# Nanobody mutations at the interface with an ABM domain-containing protein

Target, an ABM domain-containing protein from leotiomyceta (possibly one domain of it): MASLHITWHFAPEHVPTFYEALRPLHEKLVQEKECLYFNVYDIMQQPGVVRLVEIWDCDMKWMAEVQSKKDYYAPFFEATKKISLQPQNIEFMKGVGEFRFMRL

Starting nanobody (VHH): QVQLVESGGGLVQPGGSLRLSCAASRSISSFYEVGWYRQAPGKERESVASHNYDGTTNYADSVKGRFTISRDNAKNTVYLQMNSLKPEDTAVYYCTTEQFFPRERSWGQGTQVTVSS

Predicted complex (target, then binder):
């Protein structure tokens, strides 16, 4: 599984603009059958900091060669770049399977 | 968006060694690829070495066994150790990175390496 966090830093008044840009991307991503989890968080201790969490039923090679090349990413990332106070931070993560749990 | 600055180039005799460094303006540890290209006079820019997101490395056949790419994530720096240099290795060497989202490549300004007696 490919798991990632993306973190942005915005002026707090720009967070609604981020959500408007995210909406079309979210609509596309939830249609991808490999997308297992997608959620967006405001970081409560850091106003204006937003984190996206994704979990995908694919390996990193498929993510790199197929999913990352989808054309619907560019409008979103261009929009977020215009309002970001610093470059976005992306973290790819390996799940520790012993501790994995989700209540459905 | 990431700025890349190469250093460590210069003039060296055949059989000598150089170590190139590439300082990145921010963390590149999660990028799809970091690497080195080179361009000799009158030739196309060619890939020399790459270090992928999964830790694998790739080398051009002409440098395999002589060149080593490495990275120091704490310093946001990529290295190219060049041993047993040949006149054919004379080129401008460019540091490069490719991010995941969107897939975009960035280039440094380049550093000259000249191998001559």
């Amino acid at each position: 599984m490919a798991s990632l966090h993306i973190t942005w830093h915005f002026a707090p008044e720009h967070v609604p603009t981020f959500y408007e840009a995210l909406r079309p991307l979210h609509e596309k991503l939830v249609q991808e059958k490999e997308c297992l989890y997608f959620n967006v968080y405001d970081i409560m201790q850091q106003p204006g900091v937003v984190r996206l969490v994704e979990i995908w039923d694919c390996d990193m090679k498929w993510m790199a060669e197929v999913q990352s090349k989808k054309d619907y990413y560019a409008p979103f990332f261009e929009a977020t770049k215009k309002i970001s106070l610093q470059p976005q931070n992306i973290e790819f993560m390996k799940g520790v399977g012993e501790f994995r749990f989700m209540r459905l | 968006q990431v700025q890349l600055v190469e250093s460590g180039g210069g003039l060296v005799q055949p059989g000598g060694s150089l170590r190139l460094s590439c300082a990145a303006s921010r963390s590149i540890s999660s990028f799809y690829e970091v690497g080195w290209y080179r361009q000799a006079p009158g030739k196309e820019r060619e890939s020399v070495a790459s270090h992928n997101y999964d830790g694998t490395t790739n080398y051009a056949d002409s440098v395999k066994g002589r060149f080593t790419i490495s990275r120091d994530n704490a310093k946001n720096t990529v290295y190219l150790q060049m041993n047993s240099l040949k006149p054919e290795d004379t080129a401008v060497y460019y540091c490069t990175t490719e991010q995941f989202f969107p897939r975009e490549r960035s280039w440094g300004q380049g550093t000259q390496v000249t191998v001559s007696s």

## The site

The target site combines helical residues (Met60, Lys61, Met63, Ala64, Ser68, Lys69, Tyr73, Phe77, Lys81), strand residues (Leu4, Ile6, Asn89, Ile90, Phe92) and the loop residues Pro87 and Gln88.

The starting binder reaches it with all three complementarity-determining regions (CDRs). In CDR1, Arg26 rests on target Pro87, Ser30 hydrogen-bonds to the backbone of target Ile90, and Tyr32 meets target Ala64. Tyr53 of CDR2 lies against target Met60 and Ala64. CDR3 contributes Phe100, Phe101, Pro102 and Arg103. Numbering is sequential along each chain and follows no antibody scheme.

All structures and binding effects are model predictions, and experiments might show otherwise. Each candidate is made from, and compared with, the best design so far, called the template.

## CDR3 and CDR1 along the helical and strand surfaces

The takeaway for R103K is that predicted binding holds steady. Binder Arg103 hydrogen-bonds to target Ser68 and the Ala64 backbone, but also lies against the like-charged target Lys69. Lysine only grazes these residues, and contacts shift elsewhere. Relief of repulsion may offset the lost hydrogen bonds. The starting design remains the template.

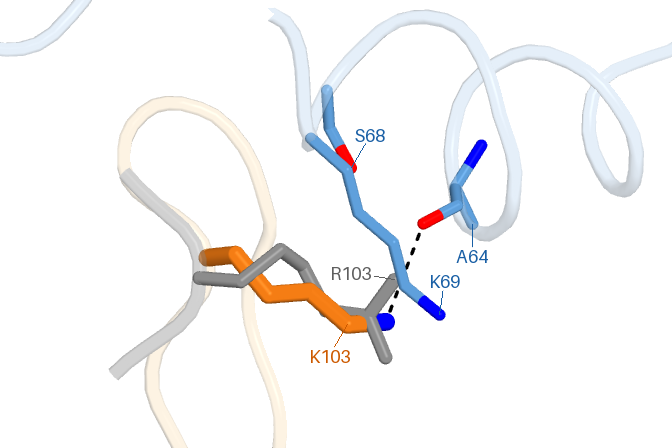
R103K near target Ala64, Ser68 and Lys69, with the old side chain in gray, the new one in orange and target residues in blue. Here and below, any dashes link polar atoms that lie close in one sampled model; the text counts only contacts that most of the models share.

Taken alone, S30N is predicted to bind about as tightly as the template. Asparagine keeps the hydrogen bond from binder Ser30 to the target Ile90 backbone and adds packing against that residue. The extra contact brings no evident benefit, and serine stays.

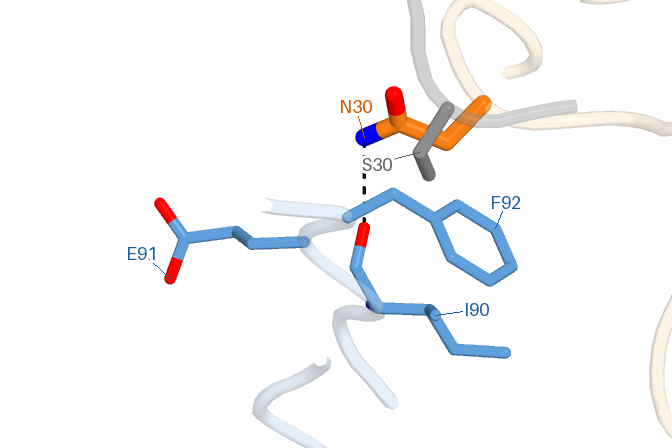
S30N beside target Ile90, Glu91 and Phe92.

With Q99T included, the binder is expected to track the template closely. Neither glutamine nor threonine makes a lasting target contact from this CDR3 position, which probably explains the indifference. Binder Phe100 picks up target Met63, but the mutation is not kept.

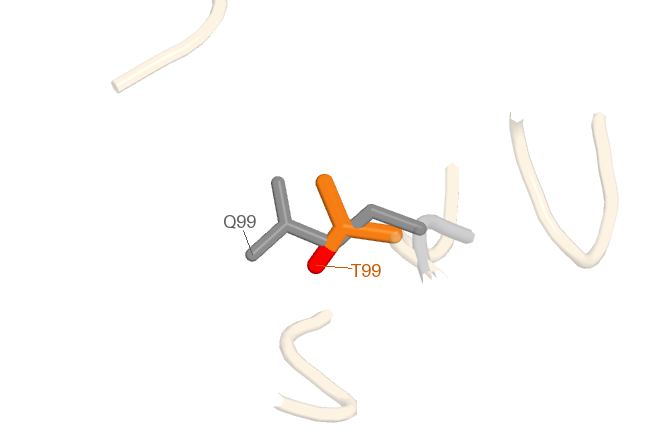
Q99T, with no target residue close enough to be drawn.

For F100I, the prediction is that binding improves. Binder Phe100 lies against target Met60, Ala64 and Phe92, and isoleucine keeps Ala64 and Phe92. Around it, binder Tyr32 takes up target Met60, binder Ser30 gains a hydrogen bond to target Asn89, and binder Tyr53 trades target Ala64 for Phe92, which binder Phe101 releases. A smaller, branched hydrophobe may let the loops settle better on this nonpolar surface. This candidate becomes the template.

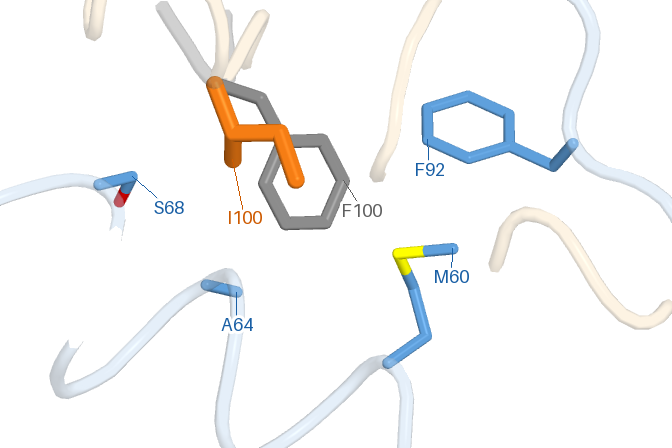
F100I among target Met60, Ala64, Ser68 and Phe92.

On its own, I100N may well bind less tightly than the new template, according to the prediction. Asparagine still meets target Ala64 but loses Phe92. Since it is not much smaller than isoleucine, its polar amide is the likely problem next to an aromatic ring. Ile100 is retained.

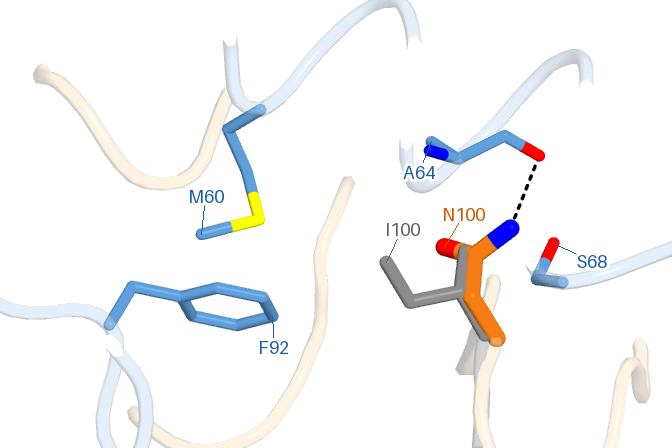
I100N among target Met60, Ala64, Ser68 and Phe92.

## CDR1 at the strand and the Met60 patch

With S30N added to the Ile100 template, computed binding stays about the same. Like serine, asparagine hydrogen-bonds to target Asn89 and the Ile90 backbone and rests against Ile90. It adds packing with Asn89, while binder Phe101 loses a contact it makes with target Ile6 in this template. The mutation is not carried forward.

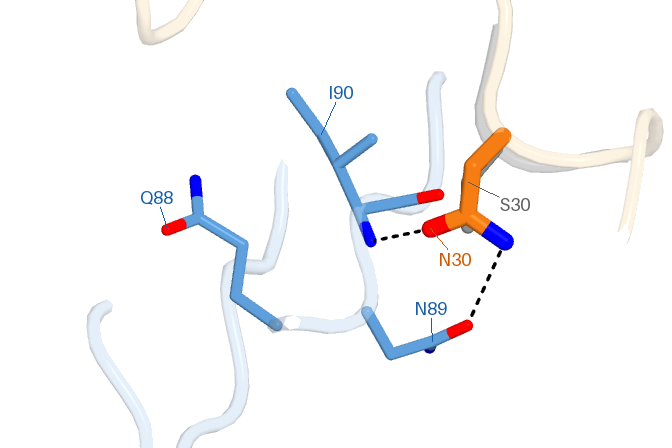
S30N beside target Gln88, Asn89 and Ile90.

The result for S30A is that modelled binding holds steady. Removing the hydroxyl eliminates the hydrogen bonds to target Asn89 and Ile90, leaving only a glancing approach to the strand, and binder Phe101 again leaves target Ile6. These hydrogen bonds seem to add little, perhaps because water can satisfy the same groups. The template keeps Ser30.

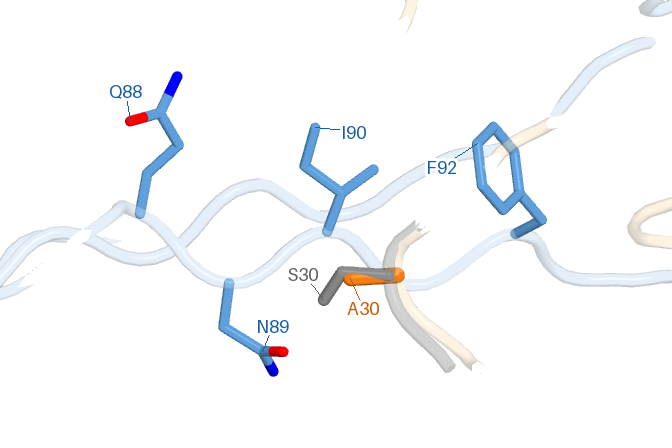
S30A beside target Gln88, Asn89, Ile90 and Phe92.

Taken alone, Y32R is predicted to bind far less tightly than the template. Binder Tyr32 covers target Met60 and Ala64, whereas arginine keeps only Ala64. The binder also loses the Ser30 hydrogen bond to target Asn89, the Tyr53 contact with target Phe92 and the Phe101 contact with target Ile6, although Ser30 and Phe101 now reach Phe92. A charge in place of a ring probably suits the nonpolar patch poorly and unsettles its neighbours. Tyr32 stays.

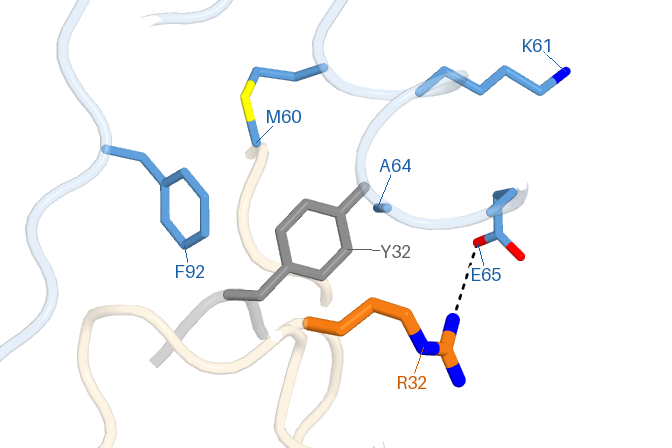
Y32R near target Met60, Lys61, Ala64, Glu65 and Phe92.

## CDR3 beside Lys69 and Phe77

With R103K included alongside Ile100, the binder is predicted to outbind the template. Here binder Arg103 lacks the hydrogen bonds it had at the start, yet still lies against target Ser68 and the positive Lys69. Lysine keeps the Lys69 packing without the close approach of like charges and hydrogen-bonds to the target Ala64 backbone. Either change could help, and arginine seems to have less to offer than before F100I. A previously neutral mutation can thus matter in a new background, and F100I/R103K becomes the template.

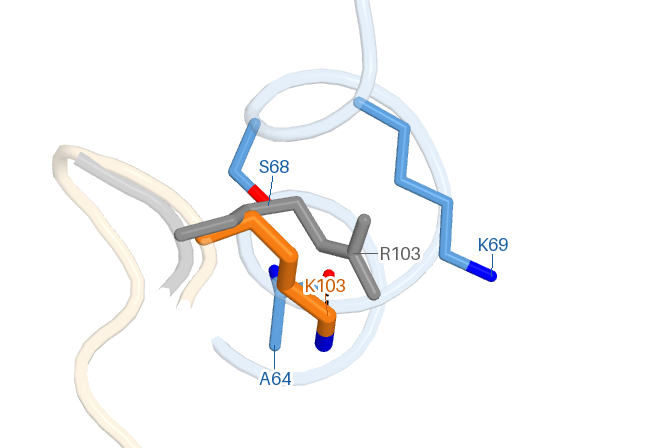
R103K near target Ala64, Ser68 and Lys69.

For P102F, predicted binding deteriorates sharply. Binder Pro102 sits against target Phe77, and phenylalanine keeps that contact while adding target Gln88 and Ile90. However, binder Phe101 loses its backbone hydrogen bond to Gln88, and binder Lys103 loses its bond to target Ala64. The bulky ring may gain packing at the expense of a loop shape that proline maintains. It is not kept.

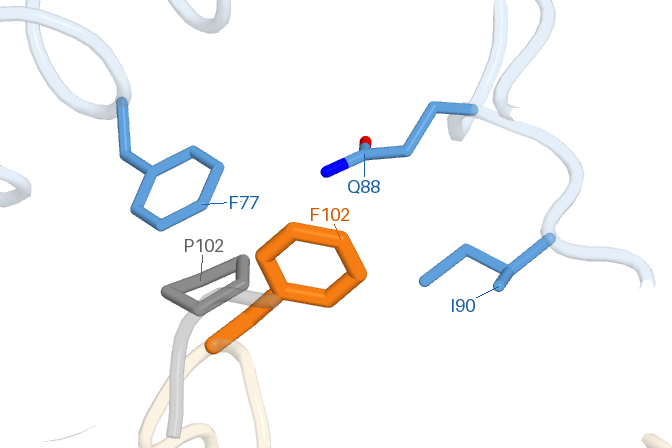
P102F beside target Phe77, Gln88 and Ile90.

## CDR2 and CDR1 around Phe92

By itself, Y53F is expected to bind about as tightly as the template. Both rings lie against target Met60 and Phe92, which suggests that the hydroxyl of binder Tyr53 is dispensable. The template is unchanged.

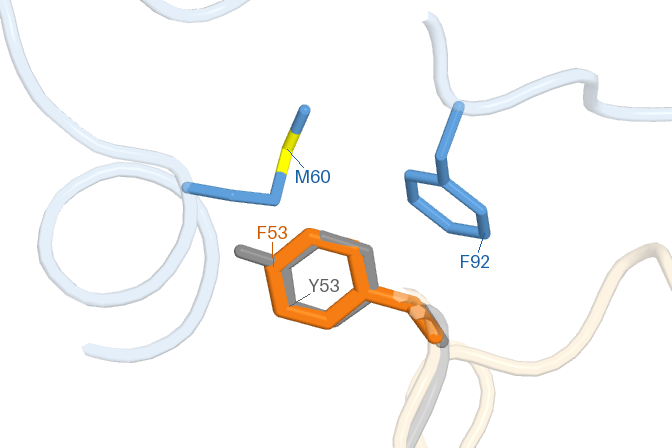
Y53F beside target Met60 and Phe92.

Carrying S29L, the binder tracks the template closely in the prediction. Binder Ser29 only skirts target Asn89, Ile90 and Phe92, and leucine likewise just brushes Ile90 and Phe92. The added hydrophobic surface apparently finds little to cover, and serine remains.

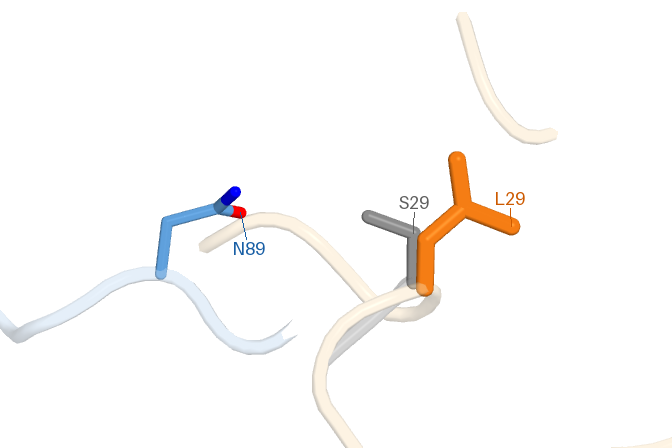
S29L near target Asn89.

## CDR3 around Phe77 and Gln88

The takeaway for P102G is that computed binding deteriorates greatly. Glycine gives up target Phe77, and the hydrogen bonds from binder Phe101 to target Gln88 and from binder Lys103 to target Ala64 disappear. New salt bridges (binder Glu98 with target Lys69, binder Lys103 with target Glu78) and packing of binder Ile100 on target Ile90 do not compensate. A bulky and a flexible replacement break the same bonds, which supports a loop-shaping role for the retained proline.

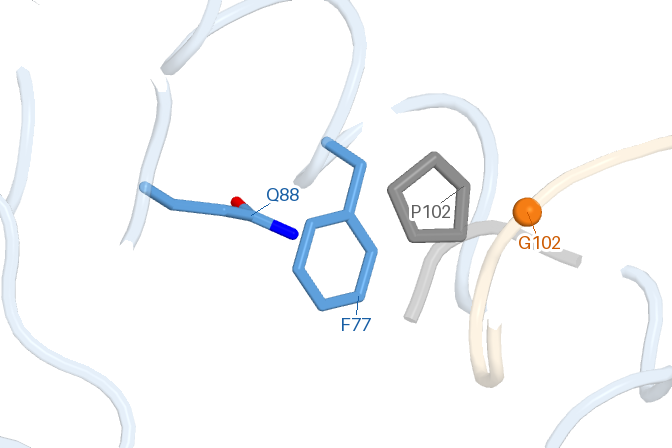
P102G beside target Phe77 and Gln88.

Taken alone, F101I is predicted to bind less tightly than the template. The ring of binder Phe101 reaches target Ile6, Met63, Ser68, Tyr73 and Phe77. Isoleucine preserves the backbone hydrogen bond to target Gln88 but packs only against Phe77. Hydrophobicity appears insufficient here without the reach of a ring, so Phe101 stays.

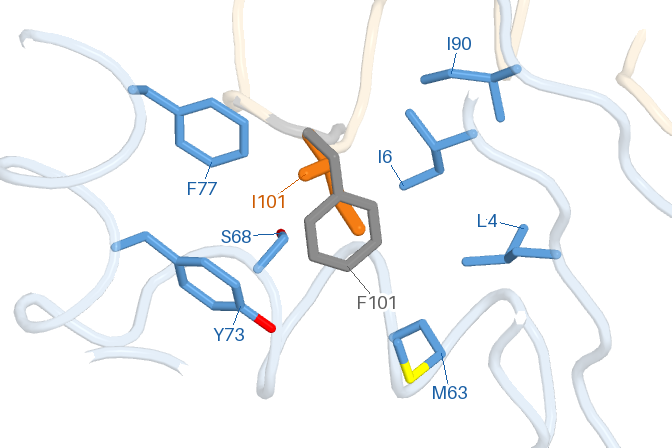
F101I among target Leu4, Ile6, Met63, Ser68, Tyr73, Phe77 and Ile90.

## CDR2 and CDR3 on the Met60 and Phe92 patch

With Y53N included, the binder is expected to underperform the template. Binder Tyr53 spans target Met60 and Phe92, but the shorter, polar asparagine holds only Phe92, probably leaving the patch less well covered. Binder Ser30 also stops packing on target Ile90 and binder Phe101 on target Ile6, while binder Ile100 gains target Ser68. The candidate is set aside.

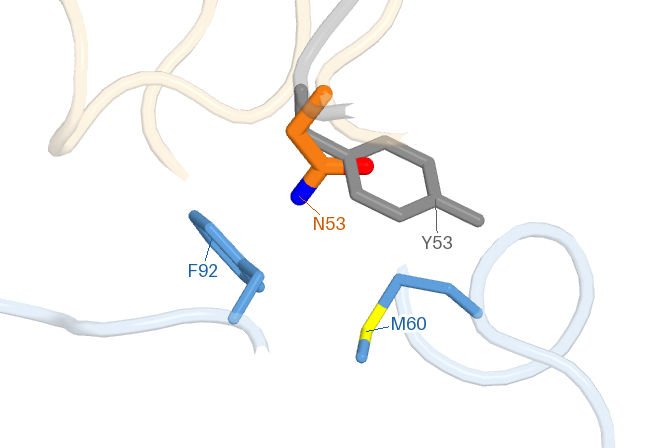
Y53N beside target Met60 and Phe92.

For I100S, modelled binding falls steeply. Serine keeps target Ala64 but, like asparagine, loses Phe92. Binder Tyr32 gains target Lys61, and binder Phe101 leaves target Ile6. Being both polar and very small may explain why serine costs more than asparagine did on the earlier template. Ile100 remains.

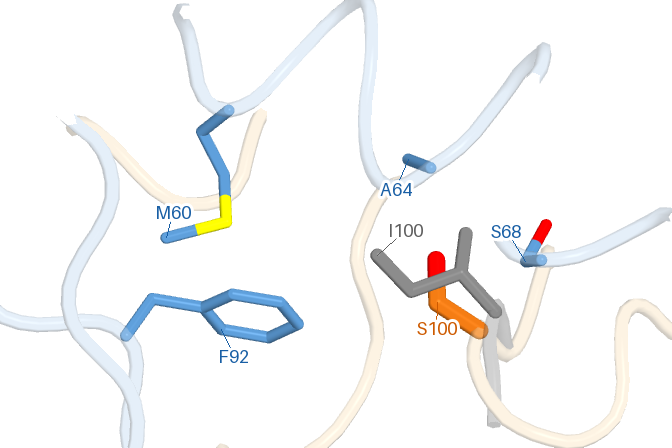
I100S among target Met60, Ala64, Ser68 and Phe92.

On its own, Y53K is computed to bind less tightly than the template. Lysine retains target Phe92 but not Met60, while binder Tyr32 gains Phe92 and binder Phe101 loses target Ile6. A flexible chain with a charged tip seems a poor substitute for a flat ring, despite its length, and tyrosine is kept.

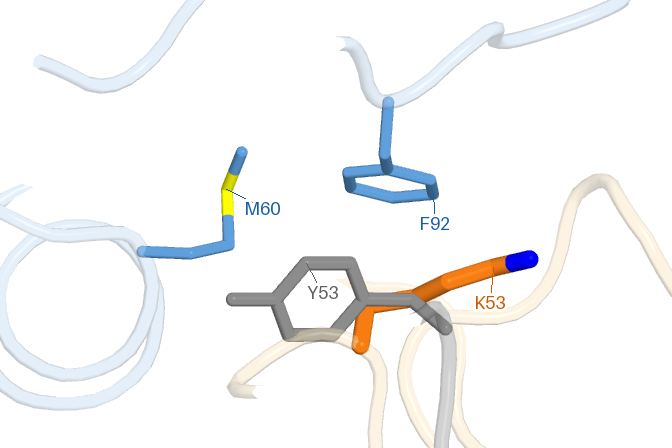
Y53K beside target Met60 and Phe92.

With Y53R in place, the binder is predicted to fall far short of the template. Arginine also keeps target Phe92 and loses Met60, and binder Phe101 again parts from target Ile6. This fits a preference for an uncharged ring, although the contacts do not explain why arginine fares worse than lysine or asparagine. Tyr53 stays.

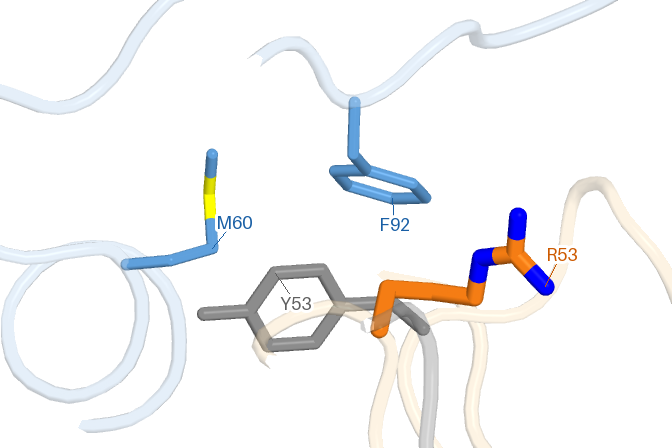
Y53R beside target Met60 and Phe92.

## CDR3 beside Ala64 and Lys69

The result for K103A is that predicted binding holds steady. Alanine still meets target Lys69 but loses the hydrogen bond from binder Lys103 to the target Ala64 backbone. That bond therefore seems dispensable, and the earlier gain from R103K may owe more to removing arginine than to adding lysine. The template keeps Lys103.

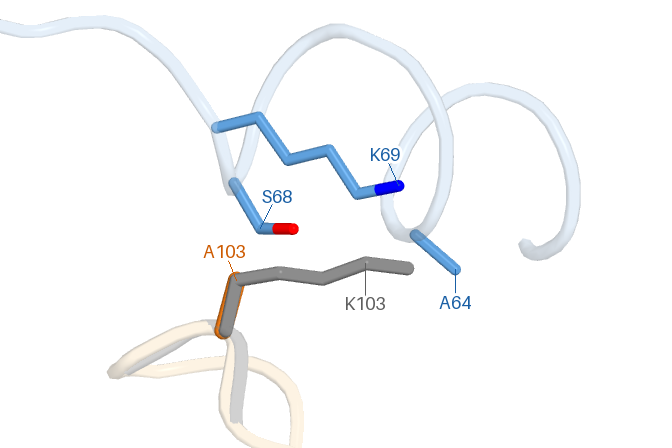
K103A near target Ala64, Ser68 and Lys69.

## The whole interface

The best design overall is F100I/R103K. It is predicted to bind far better than the starting nanobody, with moderate confidence in the modelled interface.

Final sequence: QVQLVESGGGLVQPGGSLRLSCAASRSISSFYEVGWYRQAPGKERESVASHNYDGTTNYADSVKGRFTISRDNAKNTVYLQMNSLKPEDTAVYYCTTEQIFPKERSWGQGTQVTVSS

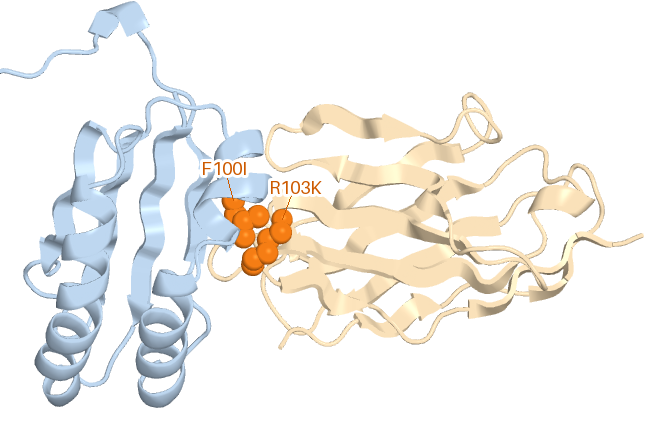
The final complex, with the target in pale blue, the binder in pale orange and the F100I/R103K side chains as orange spheres.

The predictions favor a binder that covers the target's nonpolar surface with well-fitted hydrophobic side chains, led by CDR3. Binder position 100 does best with a compact hydrophobe against target Ala64 and Phe92, where isoleucine surpasses phenylalanine. Position 101 shows the reverse preference, favoring a ring that reaches target Met63, Ser68, Tyr73 and Phe77. Position 102 favors proline, which meets target Phe77 and probably positions the preceding backbone to bond with target Gln88.

Aromatic residues in the other loops complete the predicted interface: tyrosine at binder position 32, over target Met60 and Ala64, and tyrosine or phenylalanine at position 53, across target Met60 and Phe92. Once Ile100 is present, binder position 103 favors lysine over arginine, with alanine doing about as well as lysine. Binder positions 29, 30 and 99 are indifferent to the mutations tried.

The predictions argue against small polar residues at binder position 100, isoleucine at 101, glycine or a bulky ring at 102, arginine at 32, and asparagine or a positive charge at 53. Overall, they favor preserving hydrophobic fit and the apparent shape of CDR3 over adding peripheral hydrogen bonds or salt bridges.